Nanobody design against the putative HNH nuclease YajD

The target was YajD, a putative HNH nuclease from Lactobacillaceae. The nanobody's site centred on the end of a helix and the loop that follows it. All structures and changes in binding described here were computed predictions, not laboratory measurements.

Target sequence: MSYHSKHRQQVHECGEPLCHAIVPISERYCAKHQSQHEAEWQAKKDAYHKSKLARAIKAQQAKQYDQTERDPESVAFYHSKQWQAVRDYVYARDLATCQSCGNVVQDRKIIDHIIPRRLCSPQEALDSANLWTLCYRCHYRKTKLEQIISQQPSGDNKLKHLGKKWWTKVLKEKKQ

Starting nanobody: EVQLVESGGGLVQAGGSLRLSCVASGITVSTSLLAWYRQPPGNERDWVATIFKSRTGYADSVKGRFTVSRDNAKNTLYLQMNSLEPEDTATYYCWDLLRRIWGQGTLVTVSS

Modelled complex:
Amino acid sequence: MSYHSKHRQQVHECGEPLCHAIVPISERYCAKHQSQHEAEWQAKKDAYHKSKLARAIKAQQAKQYDQTERDPESVAFYHSKQWQAVRDYVYARDLATCQSCGNVVQDRKIIDHIIPRRLCSPQEALDSANLWTLCYRCHYRKTKLEQIISQQPSGDNKLKHLGKKWWTKVLKEKKQ
Amino acid sequence: EVQLVESGGGLVQAGGSLRLSCVASGITVSTSLLAWYRQPPGNERDWVATIFKSRTGYADSVKGRFTVSRDNAKNTLYLQMNSLEPEDTATYYCWDLLRRIWGQGTLVTVSS
């Protein structure tokens, strides 16, 4: 035990910006800011859980709607062993990371067709070169933009020529 | 049955280095999608690094300090941690992202 430890406890300033309270070296924050950080952290965890639960409920409702209202061919495709194998490959190839924004995608494997599946041959629909991992938000934004573009004259032909680089640029913009 | 067993945690001073190991059984590390996560005390598990074949990815907070790698002959995943900071204190887990299997964790404590 050092001489300084014998006469005074080793101390430093609280880790909170602009706070000058002195705390033991074993503590990161003073009591006030420790309580504040714990409260803020708990609030973030509660909001995240609540938001995650809300998104899960909405996704389940959309899944139920899709299973009762969607084209049976699309349902069969996404349940096929061939799709599930290429989906898992692409997810692993992309390191479980959204290829547009860089966020980790761990709640649900979302593998998007760069050229929409409805515009693909069966072979193209399983081609990993036309597939990438997206988080929920980037996938949602791409889907909405696809709908807008598709409504334009020759919109589907335009969609066949919009590649990964174009989508990455468009989806990173915060204007939506 | 798939098992992931982490080891190599311990107490280290800030600025120091530590290498974590994750020995796998029931899967082949060289072809699996594997990640390191960490859970600071009282907090959620945070992503640290991911490896698949020759590709790696890192969280911004560890980029340049941590390196994920593997030894295929030992079927083992590694996390080399350099320039450790007290904020790196956590239980470290290896994770099979496709099979959703966690290891038991190994505690790393970084003292200032």

Residues are numbered sequentially along each chain, not by an antibody scheme. At the start, the nanobody's CDR loops surrounded target Tyr91, Ala92 and Leu95, while its framework residues Tyr37 and Trp47 met target Gln106 and Val104. Each candidate was made from, and compared with, the best design so far, called the working design. All substitutions were in the nanobody.

The first candidate was Leu33→Gln + Phe52→Tyr + Leu98→Phe, one substitution per CDR. Leu33 had rested on target Tyr91, Ala92 and Leu95, Phe52 on target Ala92 and Arg93, and Leu98 on target Asp88, Tyr91 and Lys109. It ranked far worse. No reliable pose emerged. A polar amide may have suited the hydrophobic patch poorly, but the three effects could not be separated.

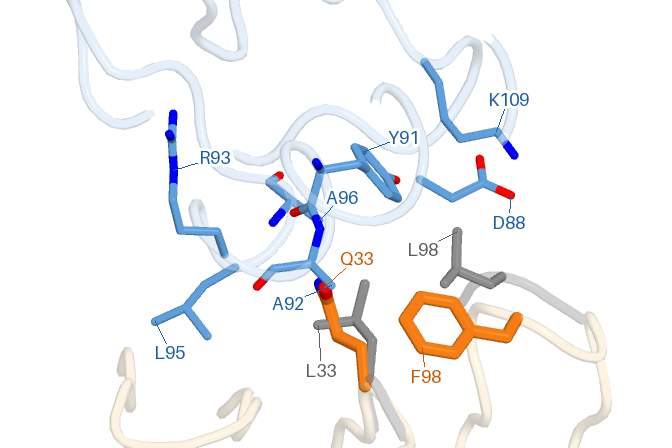
Leu33→Gln and Leu98→Phe laid onto the earlier pose near target Tyr91, Leu95 and Lys109, with old side chains gray, new ones orange and target residues blue. The close-ups each come from a single predicted structure, whose polar contacts are dashed; the text counts only contacts that most of the models share.

Leu33→Tyr + Ile51→Val changed the same leucine, along with a CDR2 residue that grazed target Leu95. This candidate ranked far worse and could not be placed with confidence. Tyrosine may have been too bulky for the leucine's space.

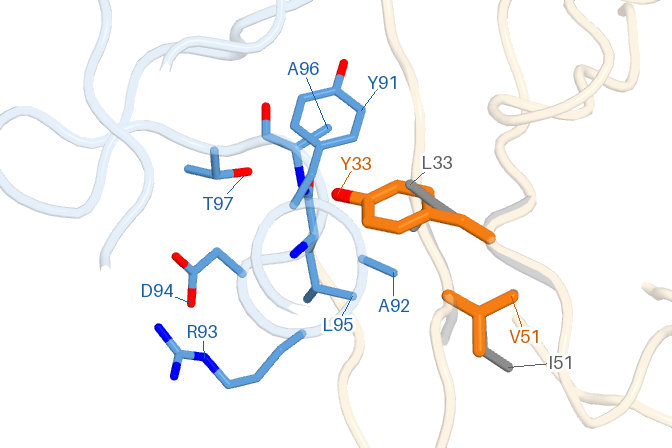
Leu33→Tyr + Ile51→Val laid onto the earlier pose, beside target Tyr91, Ala92 and Leu95.

Gly57→Lys added a long side chain in CDR2, where glycine had only brushed target Leu95. It ranked better and became the working design. The pose shifted and the lysine lay against target Thr97, probably extending the interface to a surface that glycine could not reach.

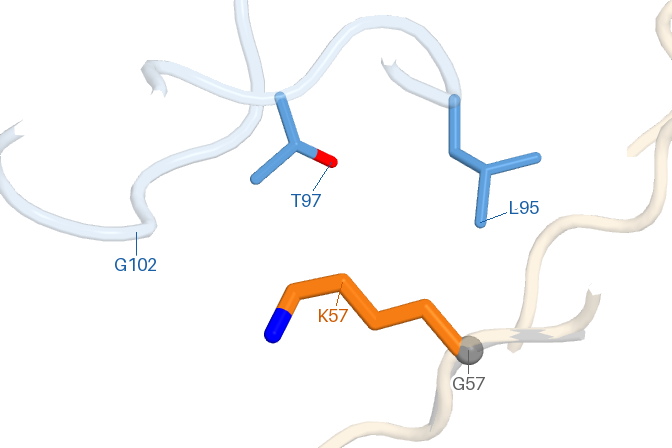
Gly57→Lys with target Leu95, Thr97 and Gly102.

Leu98→Phe enlarged the CDR3 residue touching target Asp88, Tyr91 and Lys109. The result ranked worse. In a shifted pose, the ring met target Ala92 in place of Tyr91, suggesting that leucine fitted this face of the helix more closely.

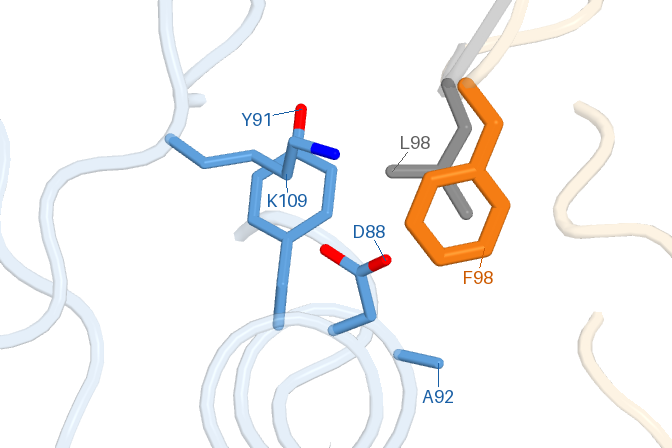
Leu98→Phe with target Asp88, Tyr91, Ala92 and Lys109.

Next came Phe52→Tyr + Ile101→Leu. Phe52 had touched target Ala92 and Arg93, while Ile101 in CDR3 had no lasting contact. The ranking was essentially unchanged, and neither substitution was kept. Although the pose shifted, tyrosine retained both partners and Leu101 found none, so the added hydroxyl appeared to be tolerated.

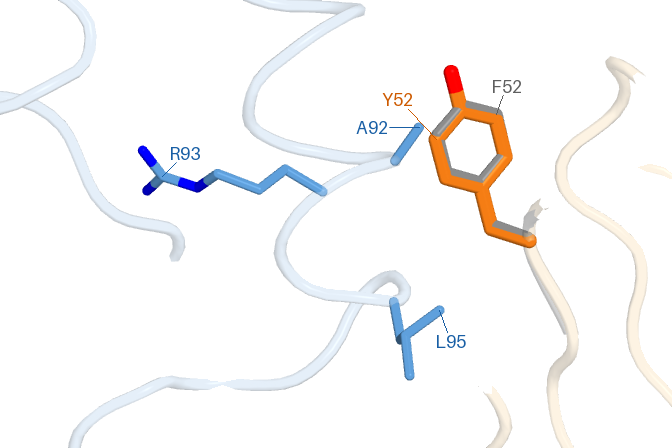
Phe52→Tyr with target Ala92, Arg93 and Leu95.

Arg55→Tyr replaced a CDR2 arginine that hydrogen-bonded to the backbone of target Arg93 and leaned on target Leu95. It ranked far worse. Tyrosine still touched Leu95, but the bond was gone and the nanobody took a different pose. Arginine suits the exposed backbone carbonyls at the end of a helix, and may have anchored the loop that way.

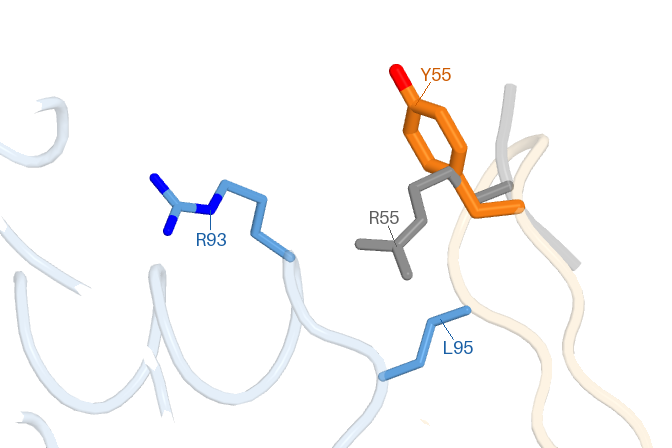
Arg55→Tyr with target Arg93 and Leu95.

Ile51→Thr + Phe52→Tyr + Ser54→Asp made CDR2 more polar. Ile51 had skimmed target Leu95, Phe52 had covered target Ala92 and Arg93, and Ser54 had no consistent partner. The combination ranked better, and all three were carried forward. Thr51 still only skimmed Leu95, Tyr52 kept just Ala92, and Asp54 stayed free, so the local contacts did not explain the gain. A shift in pose brought framework Leu107 onto target Arg28, which may have helped.

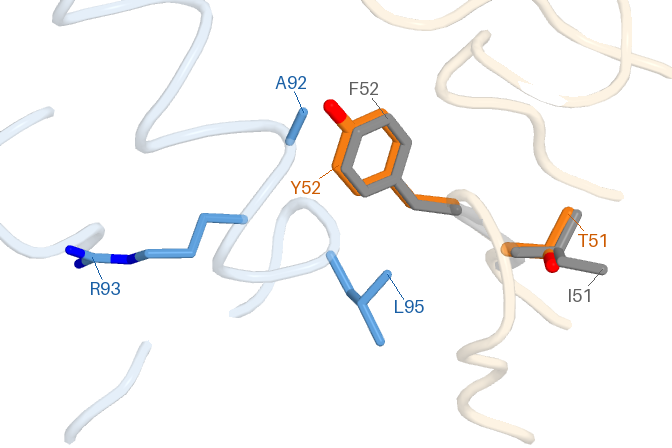
Ile51→Thr and Phe52→Tyr with target Ala92, Arg93 and Leu95.

Tyr52→Arg exchanged the ring on target Ala92 for a flexible, charged chain. This ranked worse. Arginine still reached Ala92, but the pose moved, parting framework Tyr93 and Leu107 from target Trp41 and Arg28, respectively. A rigid ring may have held the nanobody's orientation better.

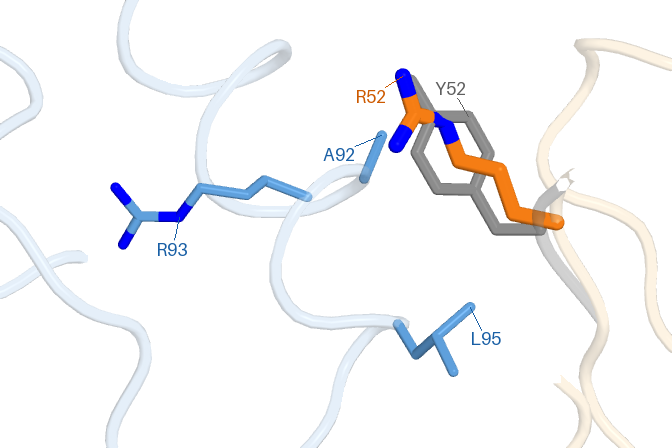
Tyr52→Arg with target Ala92, Arg93 and Leu95.

Thr56→Met lengthened a CDR2 residue at the fringe of target Leu95. It ranked about level with the working design and was not adopted. Methionine made the same marginal contact, apparently adding no useful packing.

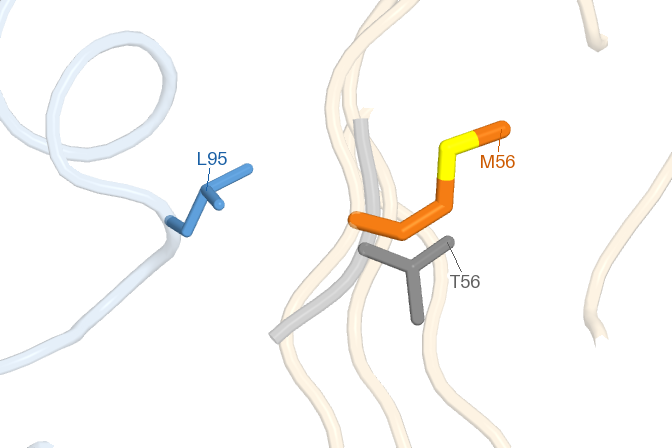
Thr56→Met with target Leu95.

Tyr52→Val + Lys57→Tyr altered the residues lying on target Ala92 and Thr97. The pair ranked far worse, leaving no trustworthy pose. The cause could have been the lost ring at 52, the added bulk at 57, or both.

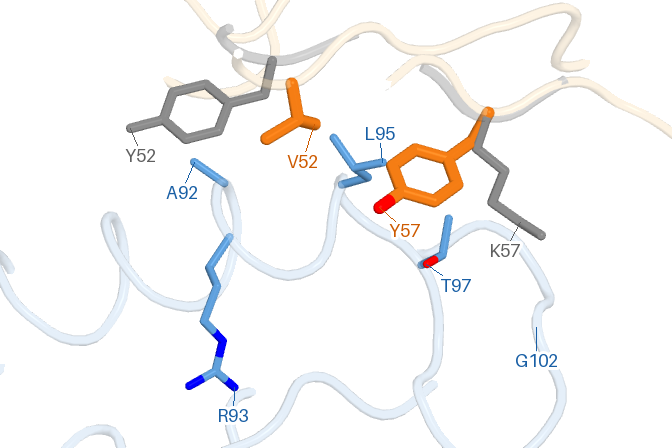
Tyr52→Val + Lys57→Tyr laid onto the earlier pose, near target Ala92, Leu95 and Thr97.

Leu98→Glu introduced an acid where leucine now touched target Asp88 and Tyr91. The candidate ranked worse. Glutamate formed a salt bridge with target Lys109 but sat close to the negative Asp88, and the shifted pose lost the framework contacts with target Trp41 and Arg28. Repulsion and lost packing on Tyr91 probably outweighed the salt bridge.

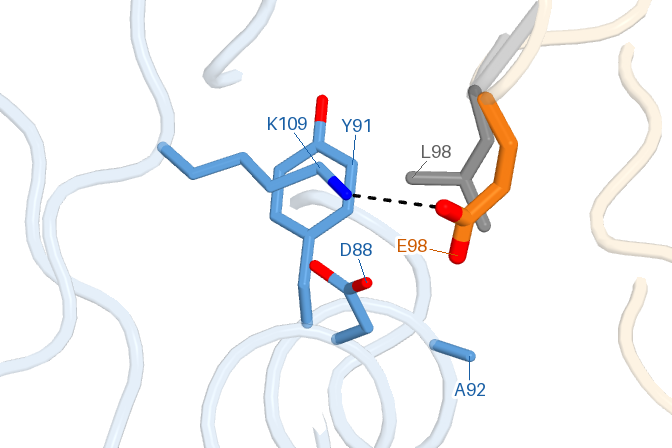
Leu98→Glu with target Asp88, Tyr91 and Lys109.

Thr50→Ser removed a methyl group from a CDR2 residue set against target Leu95. The ranking hardly moved, and threonine stayed. Serine kept the contact and hydrogen-bonded to the Leu95 backbone, while a shift brought nanobody Trp47 onto target Thr97 and nanobody Lys57 onto Leu95. These extra contacts gave no evident advantage.

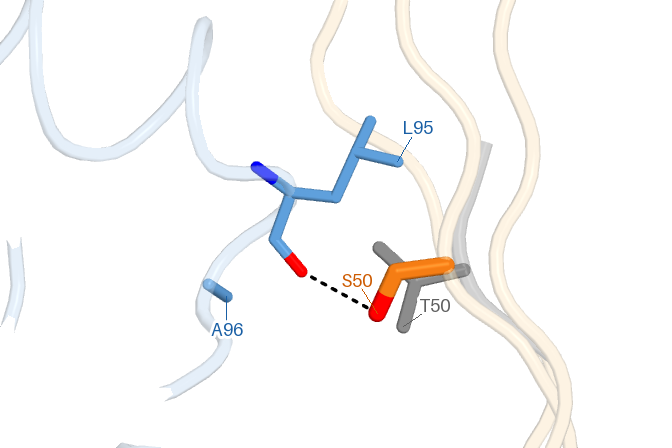
Thr50→Ser with target Leu95 and Ala96.

Tyr52→Lys put an amine-tipped chain in place of the ring on target Ala92. It ranked worse. As with arginine, the local contact survived while the pose moved and the framework lost its packing on target Trp41 and Arg28. This position seemed to prefer an aromatic ring to a flexible positive chain.

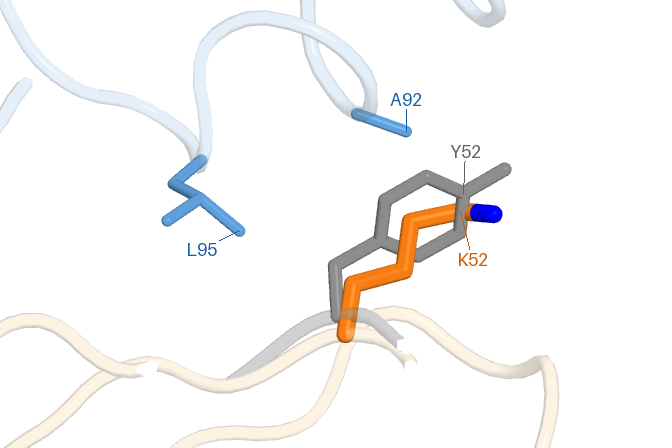
Tyr52→Lys with target Ala92 and Leu95.

Leu33→Phe + Leu98→Ile reshaped two hydrophobic residues, the first on target Tyr91, Ala92 and Leu95 and the second on target Asp88 and Tyr91. Together they ranked far worse. Phe33 additionally reached target Ala96, while Ile98 lost Tyr91. As the pose shifted, nanobody Leu97 met target Tyr91 and framework Tyr93 left target Trp41. Shape seemed to matter beyond hydrophobicity, though either substitution could have been responsible.

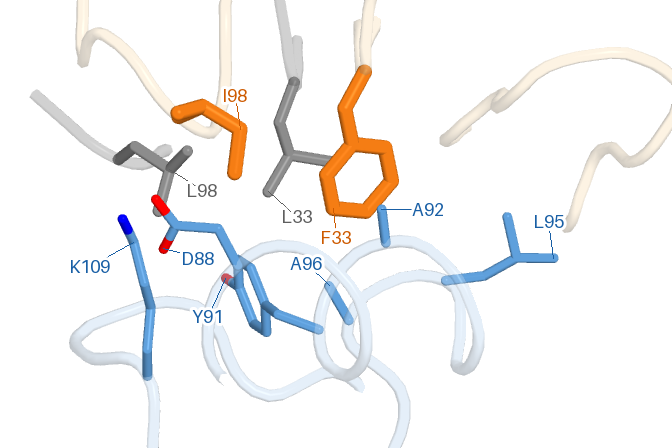
Leu33→Phe + Leu98→Ile with target Asp88, Tyr91, Leu95 and Ala96.

Tyr52→Phe + Leu97→Phe restored the original ring on target Ala92 and enlarged a CDR3 residue that had scarcely reached target Tyr91 and Ala96. This ranked better and became the working design. Phe52 stayed on Ala92, and Phe97 nestled among target Tyr91, Ala96, Val104 and Gln106. In the shifted pose, framework Trp102 gained target Gln106 while framework Tyr93 lost target Trp41. Filling the space between helix and loop was a plausible reason, but neither substitution was tested alone.

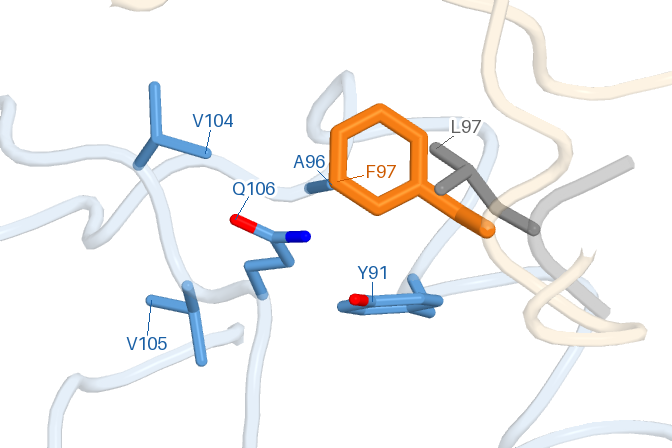
Leu97→Phe with target Tyr91, Ala96, Val104 and Gln106.

That candidate was the best overall. Carrying Ile51→Thr + Ser54→Asp + Gly57→Lys + Leu97→Phe, it ranked far better than the starting nanobody and had a confidently predicted interface.

Final nanobody: EVQLVESGGGLVQAGGSLRLSCVASGITVSTSLLAWYRQPPGNERDWVATTFKDRTKYADSVKGRFTVSRDNAKNTLYLQMNSLEPEDTATYYCWDFLRRIWGQGTLVTVSS

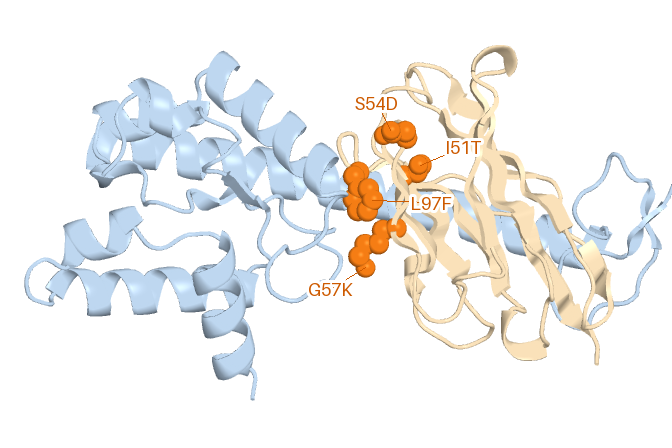
The final complex, with the target pale blue, the nanobody pale orange and side chains that differ from the start as orange spheres.

The predictions favored close hydrophobic packing around target Tyr91, Ala92 and Leu95, supplied by nanobody leucines at 33 and 98 and an aromatic ring at 52. They also favored Arg55 bonding to the target backbone and Lys57 reaching target Thr97. The best design added Phe97 between helix and loop, with framework Tyr37 and Trp47 still holding target Gln106 and Val104. The predictions argued against phenylalanine or glutamate at 98, positive chains at 52 and tyrosine at 55. Every candidate that replaced Leu33 also ranked far worse, although each carried other substitutions too.